User: An aromatic residue, a phenylalanine, stands out in the N-terminal loop of this bacterial thioesterase. How does an 81-residue minibinder meet the site around it?

Target: MNAFLNASDKTFEYALTIREAHLDTYGHVNNACYVQMFEEARWELITQNGYGIDRVAGSRRGPVILAMDVKFRREVHNRERVVIRTRVTGYPDKIGWMEQILHNEKGEPACVAKFTFGLFDLDKRVLVAPTEEWKRAIGL

Starting binder: SMTPRQKSVMESLKSVFNKMFEAWEIVKKNPGNKALREELKEQADFVVDLYERLIGNGELPKQEELAKMHERGVEIRKKLQ

Folding the sequences together gives this model.
């Protein structure tokens, strides 16, 4: 139990294989593509947990990213089988944060990111307190 | 002038700071609880850093109330060192 942070005790995994479209001129994963793959992992996570695009449309409340901090630790090559691990590490109020780490085929951290996020009311265009449905979707 | 999204982010930062100040009062009442202290340290580091990234870099205008909350947050973080 955590008293203040409201961190998740669940880590979600998203496996994918690096393809030619992910690569830069040097044949390594392009820096921007890590951010795209992290986004894919987040959408897969919430979709699997019942908060996919149809539910976002129906509830008129969906995720928004406010900031990100991305560190590039190791190069990743074409055809590597990688795993993105995602965990909400704090969500005490309307603004939360999560860690996403892409592990290379050897299981080593290759890209480490922290995303600042919230639940956005699409009609009023404001951040709102997380609903119980949203909390469950992200492992809380 | 700020958009509704920008206004909401600023109000949300105030709310998050206030939540941290509530946690600080609990930590002060429980000075021997290392786990609570470590949790608050992480919360304070995040909230202070977020303010500096979103507001302090000039991306959104400074607001007097929020700036005072930031100053207090920095002070609390220092006391947790």

Model: The structures and effects on binding are all a prediction model's estimates, not measurements. Two binder helices surround that residue, target Phe4, and also reach target Asp93, Ile95, Trp97 and the strand carrying Leu127. Each trial is compared with its parent, the best design so far.

User: Could E39I with L40I boost binding to the target?

Model: No, the pair is predicted to weaken binding greatly. In the parent, binder Glu39 hydrogen-bonds to the backbone of target Ala3, Phe4 and Leu5, while binder Leu40 rests against target Phe4. An isoleucine side chain cannot make those bonds, but the variant has no reliable modelled placement, and neither change is isolated.

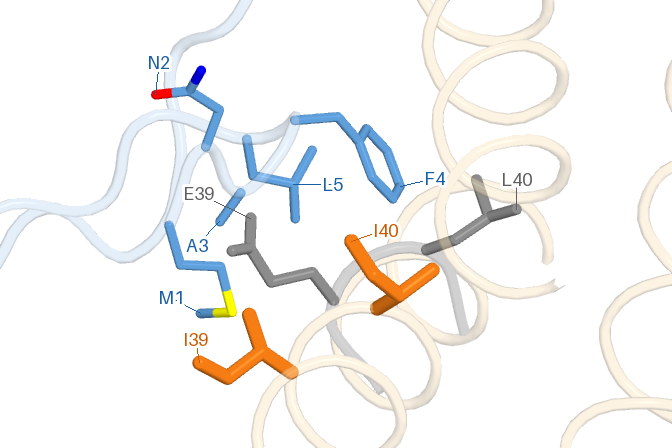
E39I and L40I beside target Met1 to Leu5, with old side chains gray, new ones orange and target residues blue. Each close-up shows one of several predicted models, with close polar atoms joined by dashes; the description keeps to bonds found in a majority of the models.

User: What is your verdict on L36W: a help, a hindrance or neither?

Model: A large predicted hindrance. Binder Leu36 touches target Phe4. Tryptophan keeps that contact and adds target Ala3, but binder Leu40 loses its contact with Phe4. The bulky ring may disturb the packing around it.

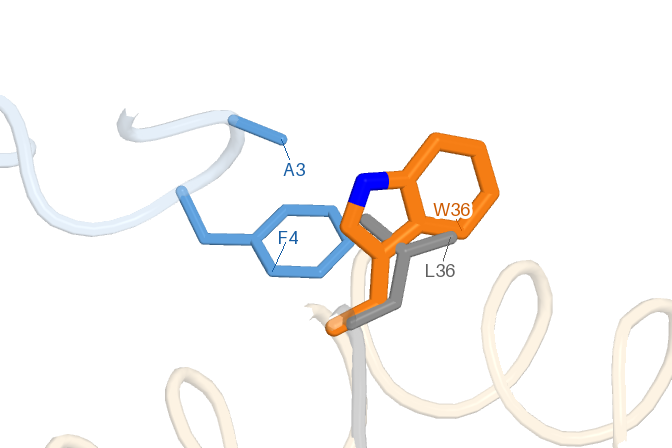
L36W beside target Ala3 and Phe4.

User: Do K19V and E39L give better affinity than the parent has?

Model: No, much poorer predicted affinity. Binder Lys19 only grazes target Pro92, whereas binder Glu39 bonds to the target's N-terminal backbone. That makes E39L the likelier cause, though the variant's placement is too uncertain to tell.

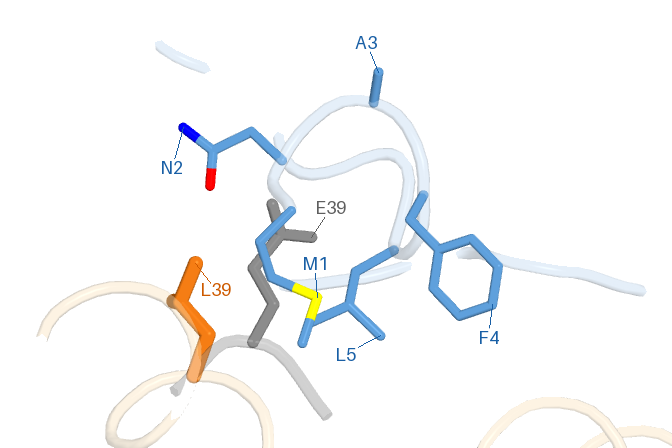
E39L beside target Met1 to Leu5.

User: Is the E39V variant going to bind worse?

Model: Yes, it is expected to bind worse. Valine makes only a backbone hydrogen bond to target Asn2, and the bonds to target Ala3, Phe4 and Leu5 disappear. The binder shifts, gaining contact with target Leu127 while its Ala23 leaves target Phe4. This single change suggests that the carboxylate, well suited to accepting bonds from backbone NH groups, holds the loop in place.

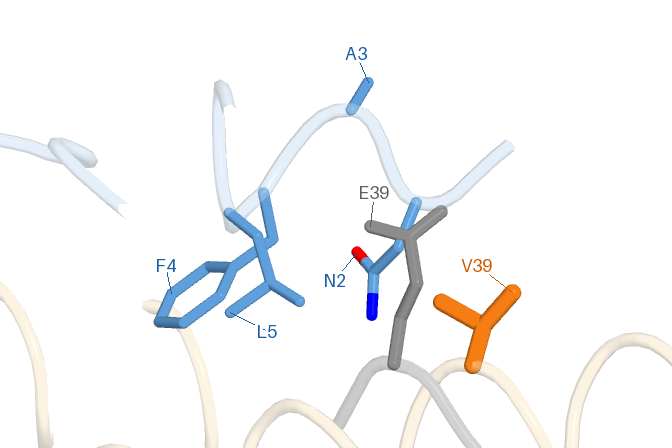
E39V beside target Asn2 to Leu5.

User: Tell me what F46L does to affinity.

Model: It raises predicted affinity, and this variant becomes the parent. Binder Phe46 lies against target Ile95, Trp97, Lys114 and Thr116, of which leucine keeps Trp97. Binder Val16 also loses target Ile95, but binder Leu50 gains target Trp97 and binder Arg53 bonds to target Thr116. The smaller hydrophobic side chain may let its neighbours settle closer.

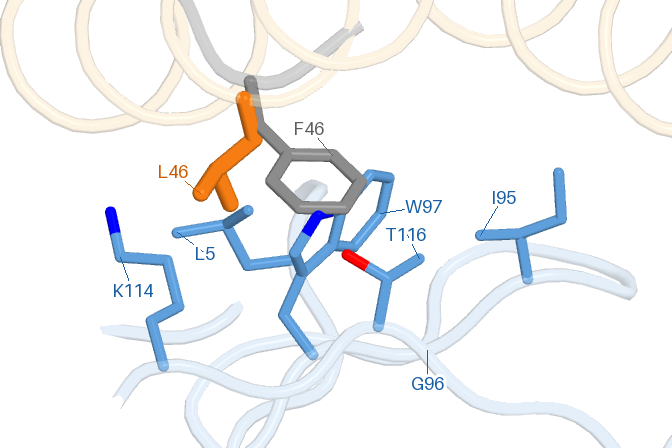
F46L among target Leu5, Ile95, Trp97, Lys114 and Thr116.

User: Evaluate the combined effect of A23R, E39L, L46Q and L50P.

Model: Predicted affinity decreases sharply. Binder Arg23 still meets target Phe4, but binder Ile26 and Val27 lose it, and Leu39 lacks the glutamate's hydrogen bonds. Binder Gln46 trades target Trp97 for Leu5, while binder Pro50 retains only Trp97. Proline may also distort the helix, so several causes are plausible.

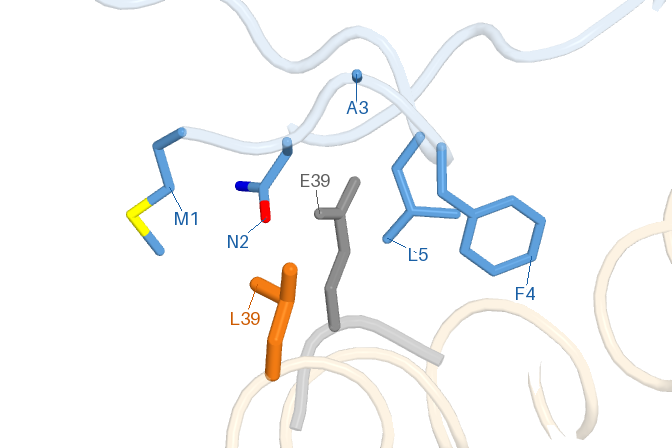
E39L near target Met1 to Leu5.

User: Could V16L with R53Q strengthen binding?

Model: Yes, predicted binding is stronger, and both changes carry forward. Binder Val16 touches target Trp97, and the longer leucine also reaches target Pro92 and Ile95. Binder Gln53 gives up arginine's hydrogen bonds to target Met68 and Thr116. Elsewhere, binder Val9 gains target Leu66 and Leu127, and binder Arg5 forms a backbone bond with target Arg125. Better hydrophobic packing may outweigh the lost bonds, but the credit belongs to the pair.

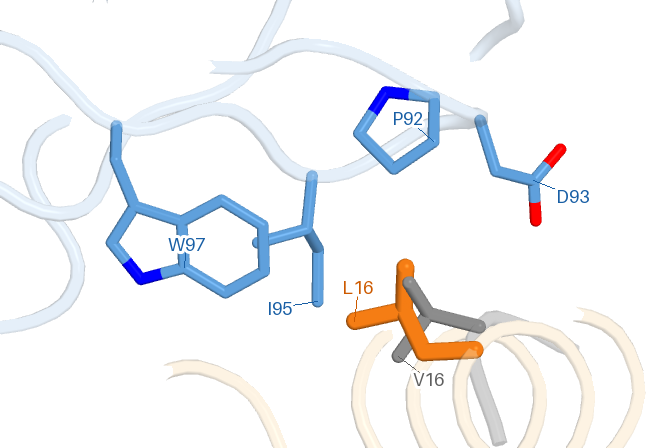
V16L beside target Pro92, Asp93, Ile95 and Trp97.

User: Are R5F, A35E, Q43F and E59Q together a help, a hindrance or neither?

Model: A help, by prediction, and the parent now includes all four. Binder Phe5 keeps arginine's contact with target Phe120 and its backbone bond to target Arg125, adding target Val64, Leu66 and Leu127, a greasy patch suited to an aromatic ring. Binder Phe43 keeps target Leu5 and adds Phe4 and Pro92. Binder Glu35 picks up target Met1, while binder position 59 has no lasting contact either way.

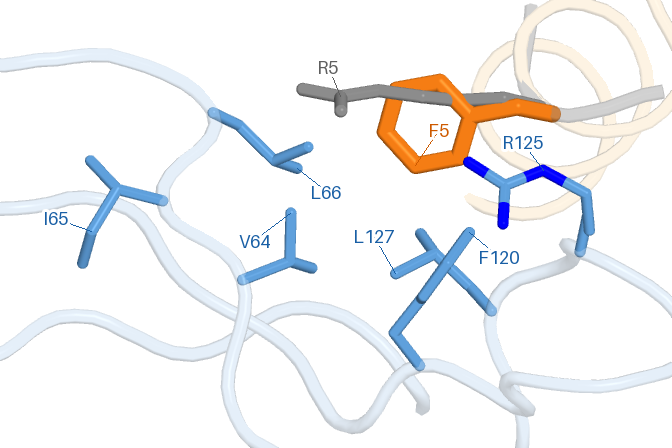
R5F among target Val64, Leu66, Phe120, Arg125 and Leu127.

User: Does F5R improve on the parent's affinity?

Model: No, computed affinity is far poorer. With its Phe5 removed from the target patch around Phe120, the binder has no dependable placement. This lone reversal shows that phenylalanine matters in this parent, probably by burying nonpolar surface. The contacts do not explain why earlier designs accommodate arginine.

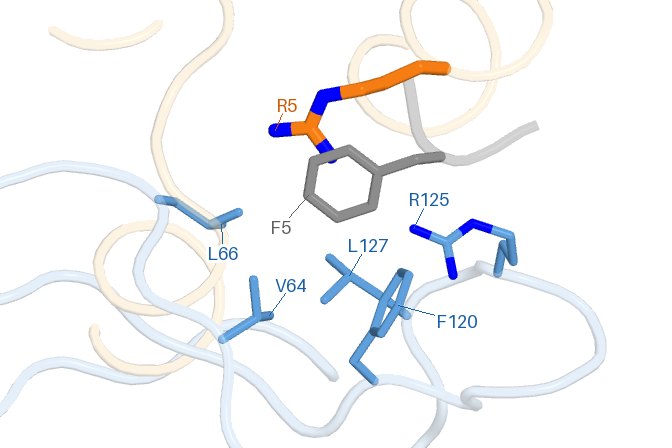
F5R, laid onto the parent's pose, near target Val64, Leu66, Phe120, Arg125 and Leu127.

User: Is a variant with F5Y, S15K, L16T and W24Y going to bind worse?

Model: No, it is predicted to bind about equally, so the parent stays. Binder Tyr5 keeps target Phe120 and Leu127 but loses Val64, Leu66 and the Arg125 bond. Binder Lys15 touches target Asp93 without serine's hydrogen bond, binder Thr16 only skims target Trp97, and binder position 24 stays off the interface. New bonds from binder Ser12 to target Asp93 and Lys94 may compensate.

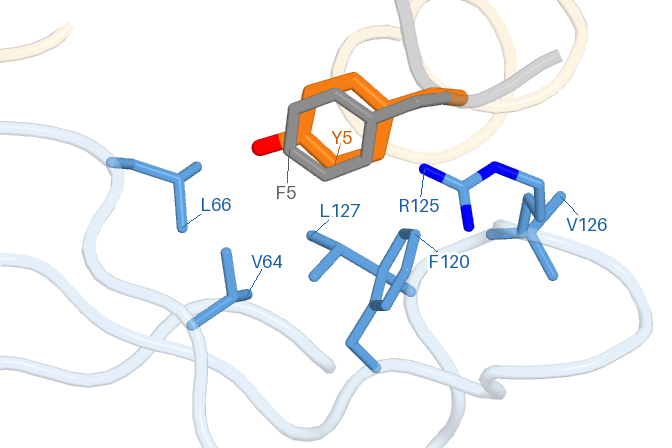
F5Y among target Val64, Leu66, Phe120 and Leu127.

User: Tell me what E39R with L46V does to affinity.

Model: It lowers modelled affinity. Binder Arg39 touches target Asn2 and Phe4, but a backbone bond to Asn2 is all it offers in place of glutamate's network. Binder Val46 keeps target Trp97 and swaps Lys114, which leucine reaches in this parent, for Leu5. Binder Leu16 loses target Ile95 and Trp97. Either change may contribute, though arginine is a poor partner for backbone NH groups.

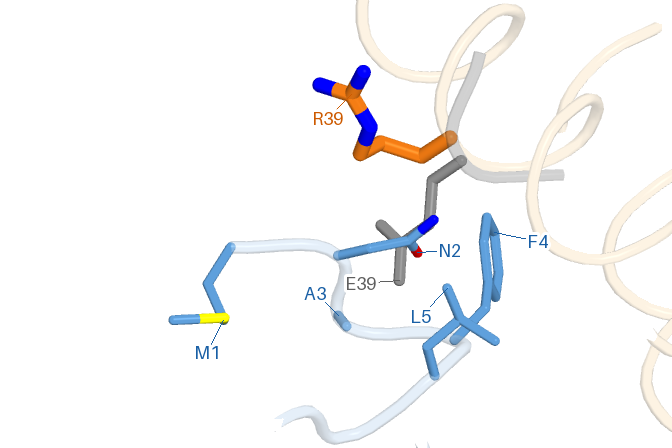
E39R beside target Met1 to Leu5.

User: Evaluate the effect of L36Y.

Model: There is no discernible effect on predicted affinity, and the parent stands. Binder Leu36 contacts target Met1 and Phe4, while tyrosine contacts Ala3 and Phe4. Tryptophan reaches those same residues in the starting background, so tyrosine's smaller ring may fit more easily, although the parents differ too.

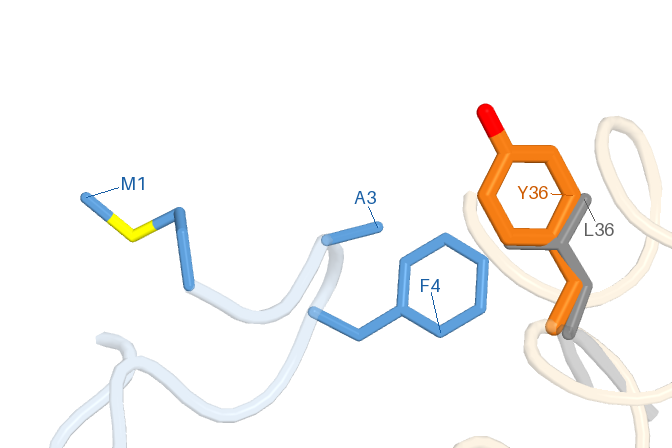
L36Y beside target Met1, Ala3 and Phe4.

User: Could E35W with L54W boost binding?

Model: No, the pair is expected to weaken binding. Binder Trp35 loses glutamate's contact with target Met1, and binder Trp54, like leucine, merely brushes target Leu66. The binder's first helix gains some contacts but loses packing against target Val64 and Ile95. The large rings apparently add bulk without finding a surface to cover.

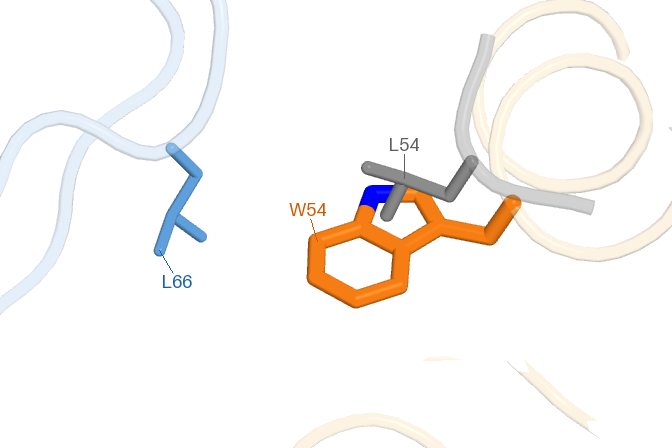
L54W near target Leu66.

User: What is your verdict on P4D, L16A, V47P and Q53M together?

Model: A major hindrance to predicted binding. Binder Ala16 loses leucine's packing against target Ile95 and Trp97. Binder positions 4 and 47 remain marginal, and binder Met53 gains target Ala67. Binder Phe5 also loses target Val64 and the Arg125 bond. A gap at position 16 and a proline within the second helix are both plausible causes.

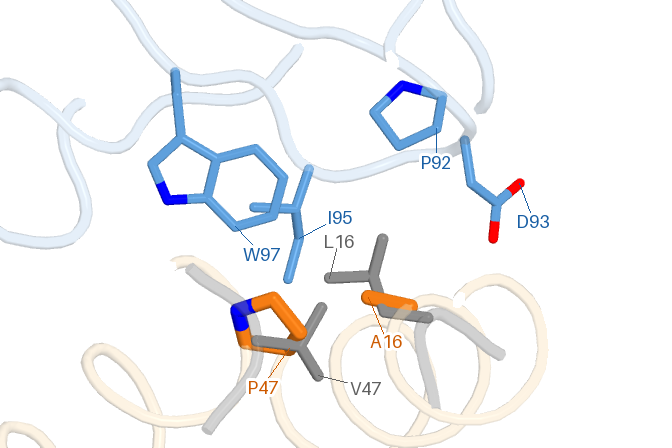
L16A and V47P near target Pro92, Asp93, Ile95 and Trp97.

User: Do E35L and V47F give better affinity than the parent has?

Model: No, about equal computed affinity, so neither is kept. Binder Leu35 has less contact with target Met1 than glutamate does, and binder Phe47 loses valine's faint touch on target Trp97. Neither hydrophobic side chain seems to gain anything to pack against on the target.

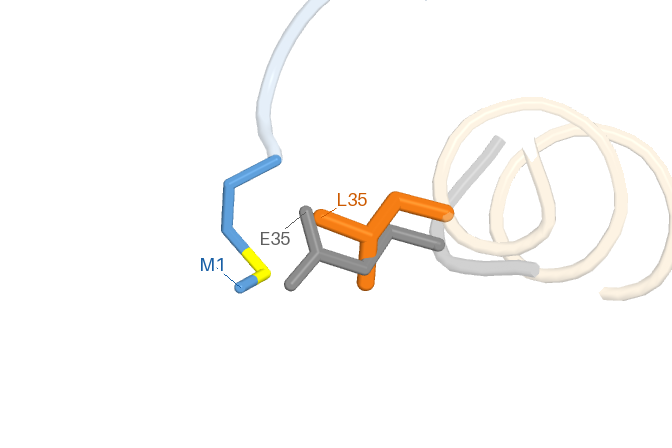
E35L near target Met1.

User: Will S8F, S15Y, N33I and E35L together make binding worse?

Model: Yes, much worse in the prediction. Binder Phe8 still meets target Val126 but loses serine's hydrogen bond to the backbone of target Leu127. Binder Tyr15 likewise touches target Asp93 without bonding to it. Binder Ile33 and Leu35 lose touch with target Met1, and binder Leu16 leaves target Trp97. Since E35L and the loss of the Ser15 bond each appear in neutral variants, S8F or tyrosine's bulk is suspect, though neither is isolated.

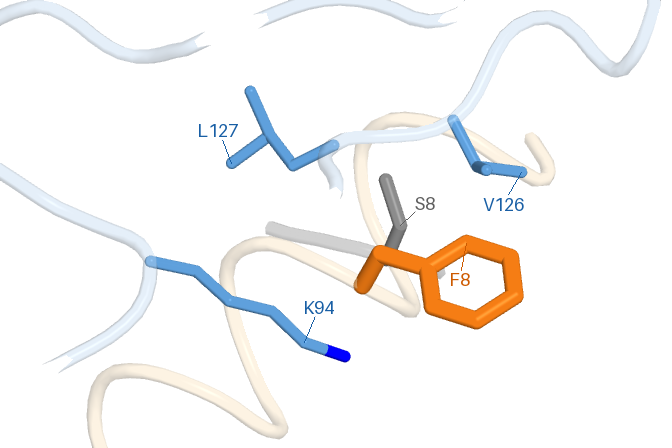
S8F beside target Lys94, Val126 and Leu127.

User: Tell me what L46M does to affinity.

Model: It leaves predicted affinity essentially unchanged, and leucine stays. Binder Met46 keeps target Trp97 while exchanging target Lys114 for Leu5. A flexible hydrophobic side chain of similar size seems to serve equally well.

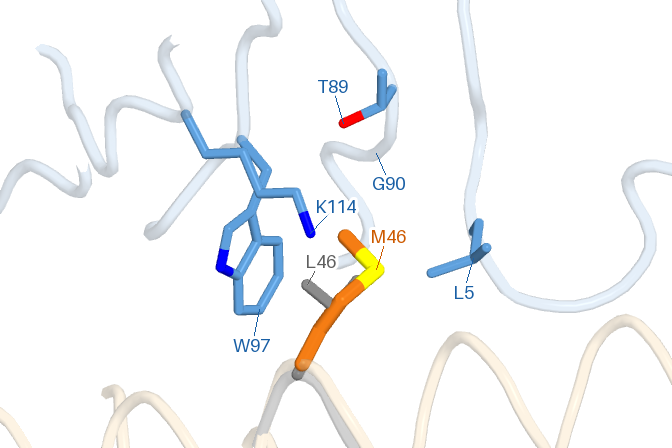
L46M among target Leu5, Thr89, Trp97 and Lys114.

User: Which design is best overall?

Model: The one carrying R5F, V16L, A35E, Q43F, F46L, R53Q and E59Q. It is predicted to bind far better than the start, with a confidently modelled interface.

Final binder: SMTPFQKSVMESLKSLFNKMFEAWEIVKKNPGNKELREELKEFADLVVDLYEQLIGNGQLPKQEELAKMHERGVEIRKKLQ

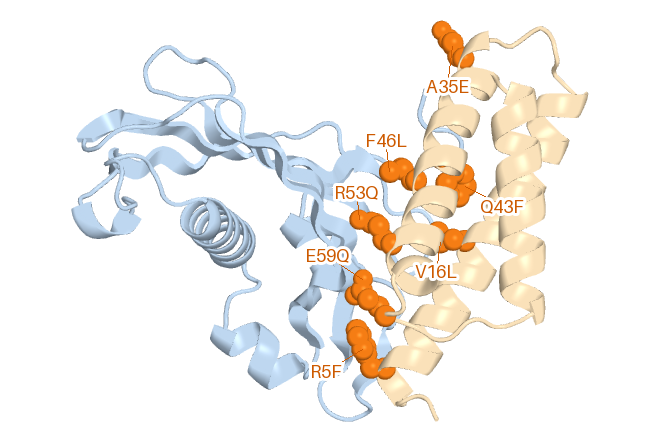
The final complex, with the target pale blue, the binder pale orange and side chains that differ from the start as orange spheres.

User: What does this target want from a binder?

Model: At the target's N-terminal loop, the predictions favor glutamate at binder position 39 to bond with the backbone, and a hydrophobic cradle for target Phe4 made of binder Ala23, Ile26, Val27, Leu36, Leu40 and Phe43. They favor an aromatic ring at binder position 5 against target Phe120 and Leu127, and medium-sized hydrophobic side chains, such as leucine, at binder positions 16, 46 and 50 around target Ile95 and Trp97. Binder Ser8 and Ser15 supply hydrogen bonds, though their individual worth is untested.

The predictions argue against replacing binder Glu39, since every variant that does so fares worse, and against restoring arginine at position 5 or placing tryptophan at 36. Prolines within the second helix, alanine at 16 and bulky rings at 8 and 15 also look best avoided, although that evidence comes only from combined changes.